# Mutating a minibinder against a VOC family protein

The target was a VOC family protein from Alkalicoccobacillus.

Target sequence: MTIDWQKSGTHIGIAVHSIHNAKNFYMKKLGLTWIKEEVVLNQGVKIAFLKAGPIVIELIEPLRKDHTVSKFLHTNGEGIHHLALGVSNLKETMNNLVREGVSFVSNQVDVGADQAQIAFITPRQSHGVLLELCQKPSLEE

Starting binder sequence: SVNMEGLTPRERREELEVQRLHAEAVAATEGIDDEDEAYDVAFEILERHGPPEEVAQAFLNRFMRYLNERRDEREAEEEAAQ

Predicted complex (target, then binder):
Amino acid sequence: MTIDWQKSGTHIGIAVHSIHNAKNFYMKKLGLTWIKEEVVLNQGVKIAFLKAGPIVIELIEPLRKDHTVSKFLHTNGEGIHHLALGVSNLKETMNNLVREGVSFVSNQVDVGADQAQIAFITPRQSHGVLLELCQKPSLEE
Amino acid sequence: SVNMEGLTPRERREELEVQRLHAEAVAATEGIDDEDEAYDVAFEILERHGPPEEVAQAFLNRFMRYLNERRDEREAEEEAAQ
Repeated sequence: MTIDWQKSGTHIGIAVHSIHNAKNFYMKKLGLTWIKEEVVLNQGVKIAFLKAGPIVIELIEPLRKDHTVSKFLHTNGEGIHHLALGVSNLKETMNNLVREGVSFVSNQVDVGADQAQIAFITPRQSHGVLLELCQKPSLEE
Repeated sequence: SVNMEGLTPRERREELEVQRLHAEAVAATEGIDDEDEAYDVAFEILERHGPPEEVAQAFLNRFMRYLNERRDEREAEEEAAQ
């Protein structure tokens, strides 16, 4: 009935051409804390994790030219790609939201960074924002 | 290099597979400065060998670190030659 929103998994995804080149602005000039860098096989991307206080930012660099992030960059340039909202139970949350008339880009759960389970809501319903639901492995926070 | 101590036989076999994939990727990308092209080669290696997802994921992260280090060394050399 009530969705259990989590801080864990909540982040802003920013599409960039090069994480290496972007580091100068985010780390050096803004002073954000760099946490780690990870390749995500299923998404064909490299992701750098940064933290600005309570906010997690993922810089997303495509490694495959035929993936959605690469197409996003070609069409829109660099910028906010998605907003991710953490949930405790992705499958249950998706089922509940489908009953409420929410449409997902795919009805299948996918794998994101940190072995998270992810699913995307179509931006048509969210005012042009690509919303990700993100379930990190069960850790108490 | 990864410490093999304490790994189960399966984990040890998987780590050796990661090491073999990594060595192949390093050799195949010698002389390729374009990282987009280098990652294309790495993905082609994965398609050819078809390893389990956990092995493929570990390989790609290790190869990413290799490419980052290679780029950093090149940039340091260019800076010193300036």

Every structure and binding outcome here was predicted by computation, and none was measured.

Step 1. Binder glutamate 47 went to aspartate, glutamate 54 to lysine and glutamine 57 to asparagine. Glu47 had grazed target Arg64, Glu54 had no steady partner, and Gln57 had hydrogen-bonded to the target backbone at Val39 and Leu41. The variant ranked higher and became the incumbent. Asn57 kept the Leu41 bond and packed against that residue, while binder Asn61 gained packing on Val39. The shorter amide may have let helix 3 sit closer.

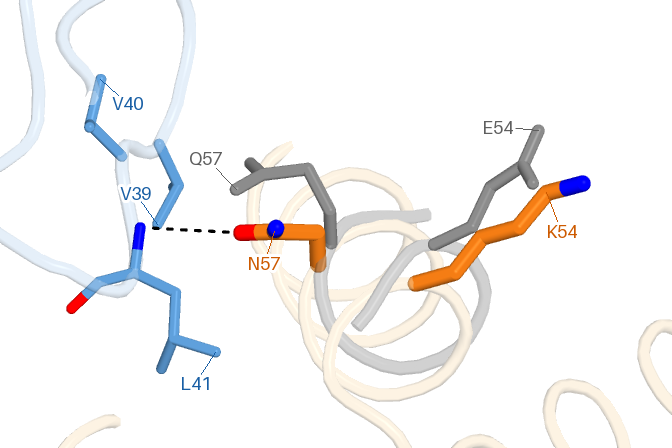
Glutamine 57 to asparagine and glutamate 54 to lysine (old side chains gray, new orange), with target Val39, Val40 and Leu41 in blue. These views use one predicted model apiece and draw its polar contacts as dashes; a bond that most other predictions lack is treated as absent in the text.

Step 2. Aspartate 47 reverted to glutamate and asparagine 57 to glutamine, while glutamate 53, hydrogen-bonded to target Asn42, became tyrosine. The set was computed to be unfavorable. Glu47 formed a salt bridge with target Arg64 and Tyr53 lay against target Leu41 and Asn42, but the packing gained in step 1 disappeared, which perhaps mattered more.

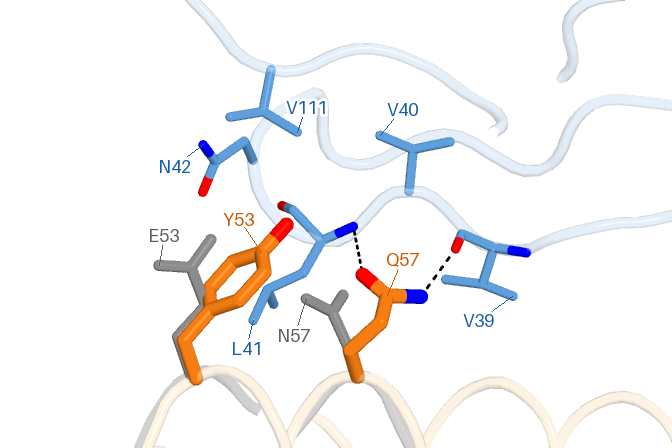
Asparagine 57 to glutamine and glutamate 53 to tyrosine, with target Val39, Leu41 and Asn42.

Step 3. Tyrosine 39, resting on target Leu63, became phenylalanine, and aspartate 47, grazing target Arg64, became histidine. This design ranked far lower. Phe39 still met Leu63, and His47 had no steady partner. These small contact changes did not explain the drop.

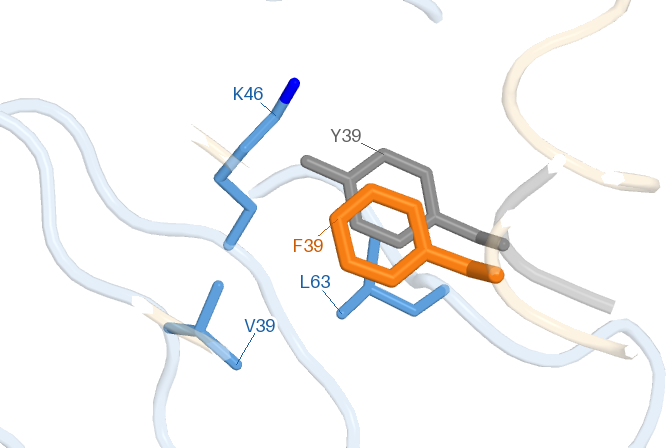
Tyrosine 39 to phenylalanine, with target Val39, Lys46 and Leu63.

Step 4. The mutations were glutamate 53 to aspartate and arginine 71 to glutamate. Glu53 had bonded to target Asn42; Arg71 had packed on and hydrogen-bonded to target His20, near the target's positive Lys23 and Lys46. The pair was computed to be strongly unfavorable, with no reliable placement of the binder. Losing the arginine's hold on His20 may have outweighed any relief of repulsion.

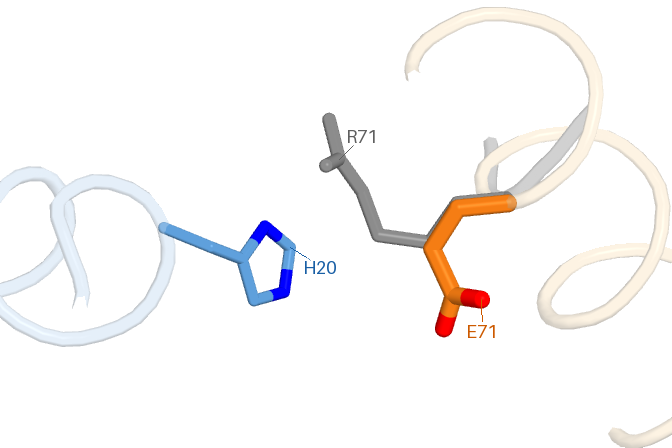
Arginine 71 to glutamate, with target His20.

Step 5. Asparagine 61 became glutamine and asparagine 68 became aspartate. Asn61 had packed on target Val39 and bonded to its backbone, and Asn68 had hydrogen-bonded to target Glu37. The variant ranked far lower, its pose uncertain. Glutamine may have overreached the backbone, and aspartate would have faced Glu37 with a like charge instead of a hydrogen-bond donor.

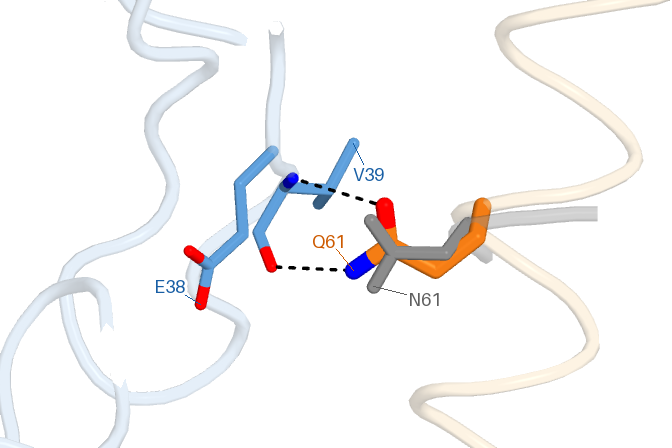
Asparagine 61 to glutamine, with target Glu38 and Val39.

Step 6. Arginine 12, without a steady target contact, became lysine, and aspartate 36, close to target Glu61, became histidine. The result ranked higher and replaced the incumbent. His36 hydrogen-bonded to Glu61, although binder Asn57 lost its backbone bond. Exchanging repulsion between acids for a hydrogen bond was the likeliest benefit.

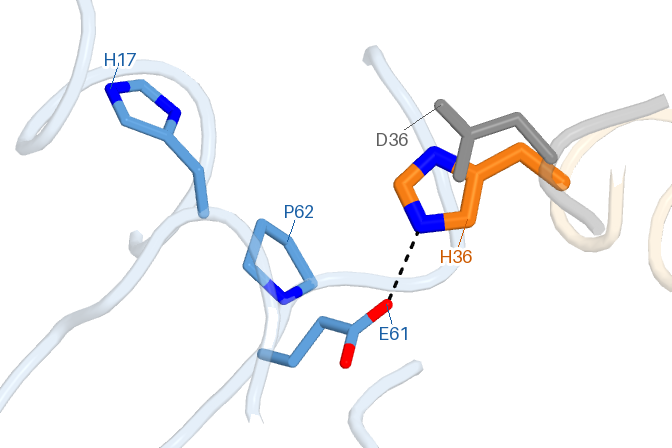
Aspartate 36 to histidine, with target His17, Glu61 and Pro62.

Step 7. Asparagine 3 went to proline, glutamate 53 to aspartate and alanine 56 to glycine. Asn3 had no steady partner, Glu53 had bonded to target Asn42, and Ala56 had brushed target Leu41. Computed to be favorable, all three were carried forward. Asp53 packed on Leu41, binder Asn57 regained its backbone bond, and binder Asp47 formed a salt bridge with target Arg64. Smaller side chains may have allowed a closer fit. The result also pointed to Glu71 as the likelier problem in step 4.

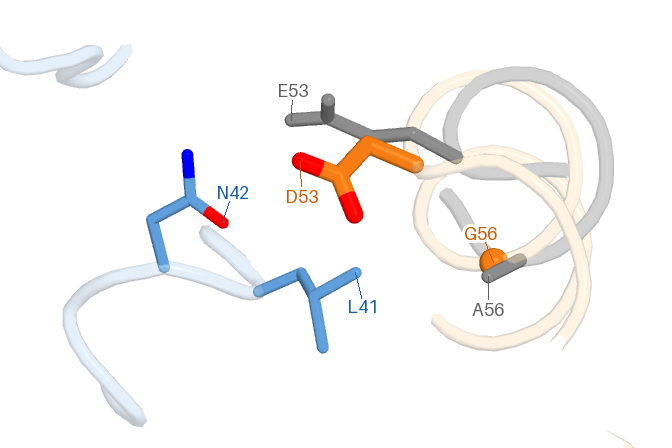
Glutamate 53 to aspartate and alanine 56 to glycine, with target Leu41 and Asn42.

Step 8. Tyrosine 39, on target Leu63, became phenylalanine, and leucine 60, against target Val39 and Leu41, became tryptophan. The design ranked far lower and could not be placed confidently. Tryptophan may have crowded the hydrophobic patch, though Phe39 was also suspect.

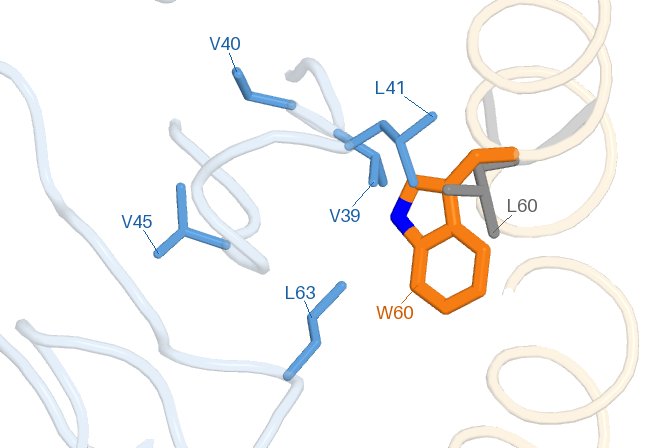
Leucine 60 to tryptophan, overlaid on the earlier pose, with target Val39, Leu41 and Leu63.

Step 9. Proline 3 went to asparagine, aspartate 47 to glutamate and asparagine 57 to methionine. Pro3 had no steady partner, Asp47 had paired with target Arg64, and Asn57 had held target Leu41. The combination was computed to be strongly unfavorable, and no dependable pose emerged. Methionine's inability to replace the amide's backbone bond was one possible cause.

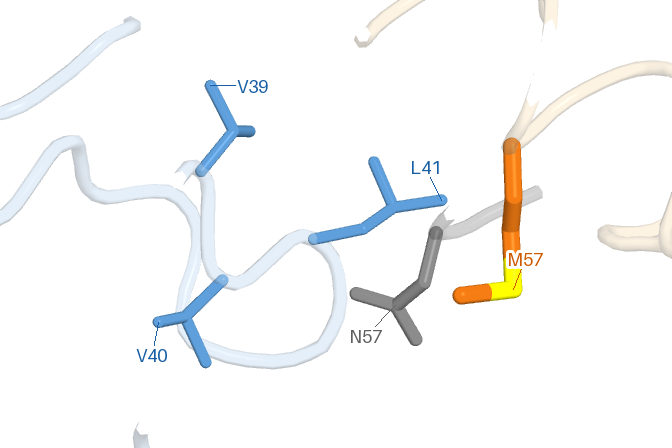
Asparagine 57 to methionine, with target Val39, Val40 and Leu41.

Step 10. Glutamate 35, grazing target Lys46, became glutamine, and methionine 64, lying across target Glu37, Glu38, Val39 and Lys46, became phenylalanine. The variant ranked far lower, with its placement unresolved. A rigid ring probably followed these strands less well than flexible methionine.

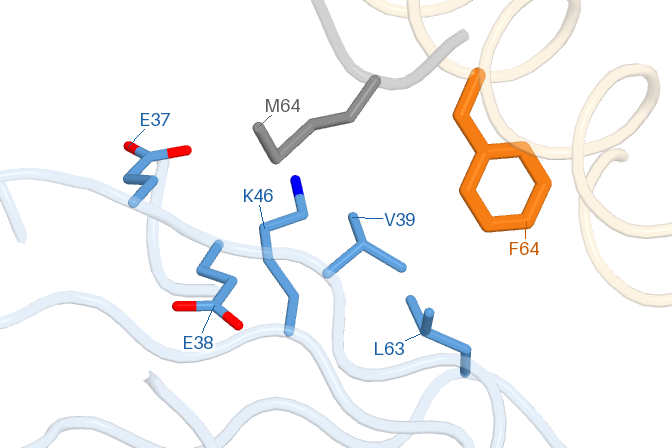
Methionine 64 to phenylalanine, with target Glu37, Glu38, Val39 and Lys46.

Step 11. Glutamate 35 and leucine 60 both went to methionine, and glutamate 75 to serine. On the target, Glu35 had grazed Lys46, Leu60 had covered Val39 and Leu41, and Glu75 had hydrogen-bonded to His20. Together they were computed to be highly unfavorable. Met60 kept only Leu41, Met35 and Ser75 had no steady partners, and binder Asp53's packing and Asn57's backbone bond were lost. The interface seemed to loosen at both ends of helix 3.

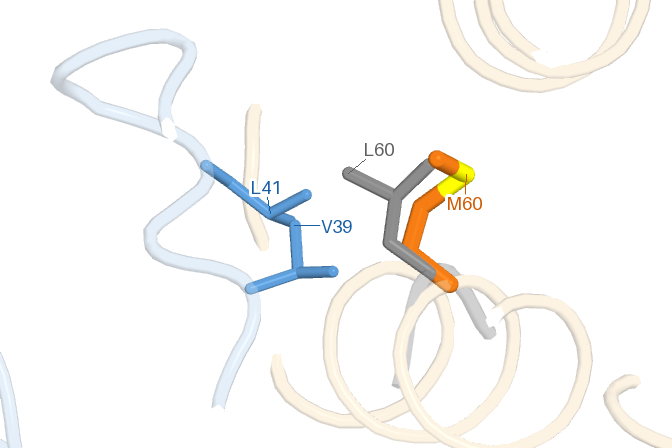
Leucine 60 to methionine, with target Val39 and Leu41.

Step 12. Glutamate 35 became arginine, tyrosine 39 tryptophan and glutamate 75 phenylalanine. They had respectively grazed target Lys46, packed on target Leu63 and bonded to target His20. A far lower ranking followed, without a trustworthy pose. Crowding at Leu63 or loss of the His20 bond could each have contributed.

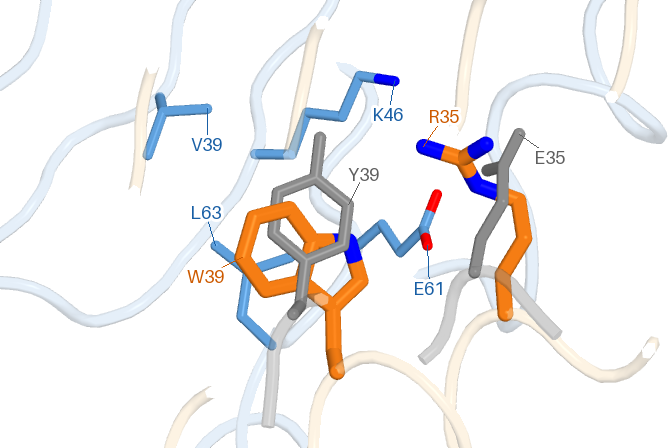
Tyrosine 39 to tryptophan and glutamate 35 to arginine, with target Lys46, Glu61 and Leu63.

Step 13. Glutamate 35, beside target Lys46, became tyrosine, and aspartate 53, against target Leu41, became glutamine. This pair ranked far lower. Tyr35 only skimmed target Lys46 and Glu61, Gln53 traded Leu41 for a hydrogen bond to target Asn42, and binder Phe43 gained packing on Leu41. The contacts left the size of the drop unexplained.

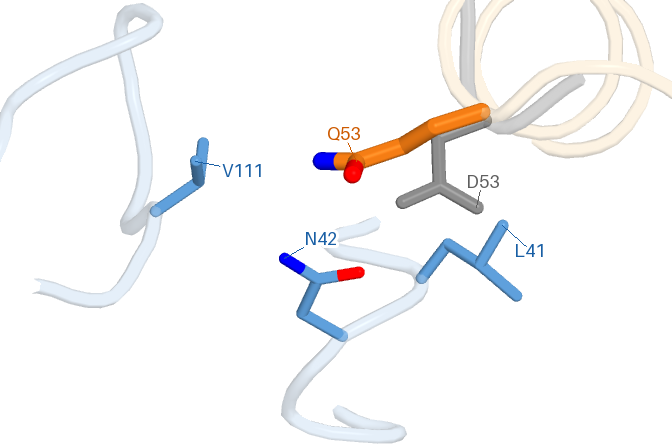
Aspartate 53 to glutamine, with target Leu41, Asn42 and Val111.

Step 14. Tyrosine 39 and leucine 60 both went to phenylalanine, and aspartate 47 to asparagine. On the target, Tyr39 had met Leu63, Leu60 had covered Val39 and Leu41, and Asp47 had paired with Arg64. The set was computed to be strongly unfavorable and gave no reliable complex. Neutralizing the acid and enlarging residue 60 were plausible costs, inseparable from that of Phe39.

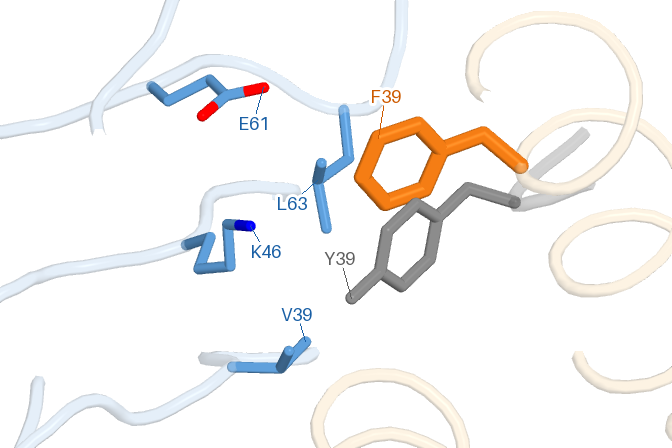
Tyrosine 39 to phenylalanine, overlaid on the earlier pose, with target Val39, Lys46, Glu61 and Leu63.

Step 15. Glutamate 35, near target Lys46, became glutamine, and asparagine 61, bonded to the backbone of target Val39, became serine. The design ranked far lower. Neither new residue held a steady contact, and the binder shifted. Its His36 and Met64 gained packing on target Glu61 and Leu63 respectively, while its Asp53, Asn57 and Leu60 lost contacts with target Leu41 or Val39. Serine was probably too short to anchor the helix.

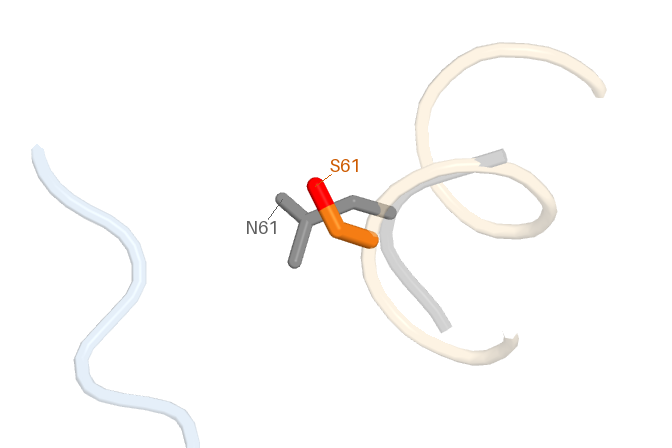
Asparagine 61 to serine, with the old binder overlaid on the new pose.

Step 16. Valine 2 went to glutamate, leucine 16 to alanine and arginine 62 to lysine; none had steadily touched the target. The ranking was essentially unchanged, and the incumbent stayed. The replacements made no steady contacts either, which likely explained the tolerance.

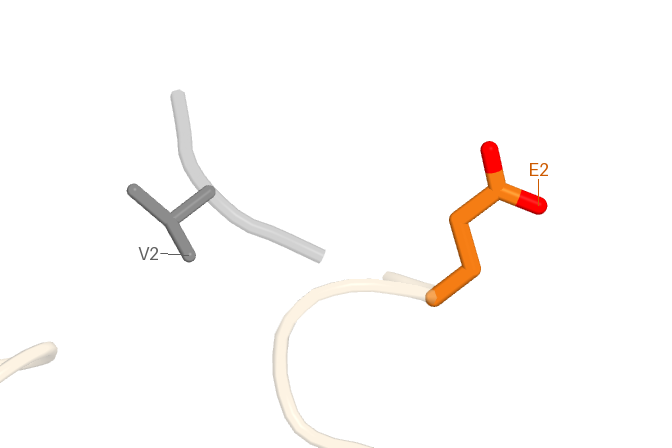
Valine 2 to glutamate, with the old binder overlaid on the new pose.

Step 17. Leucine 46, brushing target Leu41, became serine, and asparagine 68, bonded to target Glu37, became glutamine. The mutations were computed to be highly unfavorable. Neither replacement kept a steady contact, and binder Asp53, Asn57 and Leu60 again lost interactions. Binder His36 bonded to the backbone of target His17 and binder Tyr39 to target Glu61, but binder Glu35 also approached that acid. The binder may have tilted toward helix 2 at the expense of helix 3.

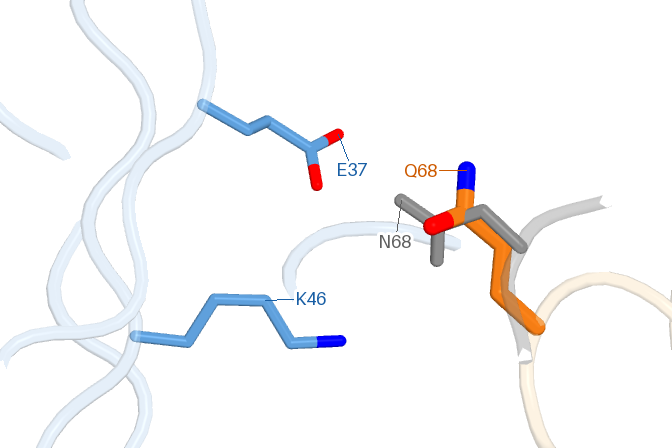
Asparagine 68 to glutamine, with target Glu37 and Lys46.

The best design was the incumbent from step 7, carrying the mutations of steps 1, 6 and 7. It ranked far higher than the start, with a confidently predicted interface.

Final binder sequence: SVPMEGLTPREKREELEVQRLHAEAVAATEGIDDEHEAYDVAFEILDRHGPPDKVGNAFLNRFMRYLNERRDEREAEEEAAQ

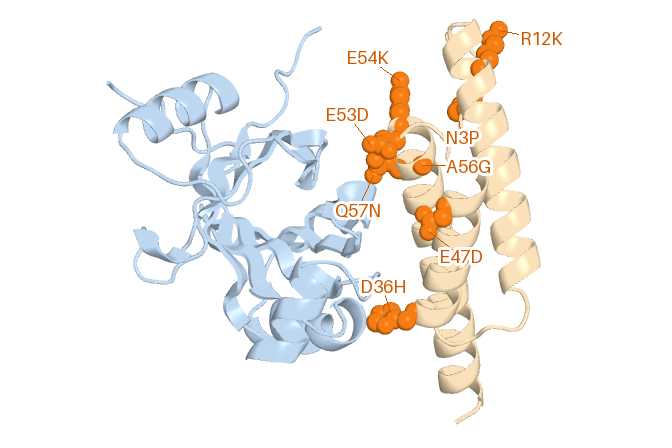
The final complex, with the target pale blue, the binder pale orange and side chains that differ from the start as orange spheres.

The predictions favored a helix laid closely along target residues Glu37 to Leu41. On the binder, that meant short amides at Asn57 and Asn61 for the target backbone, Asn68 for target Glu37, aliphatic Leu60 and Met64 over target Val39, and compact Asp53 and Gly56 beside target Leu41. Binder Arg71 and Glu75 held target His20. From helix 2, the preferred design put aromatic Tyr39 and Phe43 on target Leu63, hydrogen-bonding His36 by target Glu61 and acidic Asp47 by target Arg64.

The predictions disfavored designs with aromatic bulk at binder positions 60 or 64, longer side chains at 57, or replacements of Tyr39, Asn61, Asn68, Arg71 or Glu75, as well as acids facing target Glu37 or Glu61. Every step combined mutations, so these preferences at single positions remained inferences.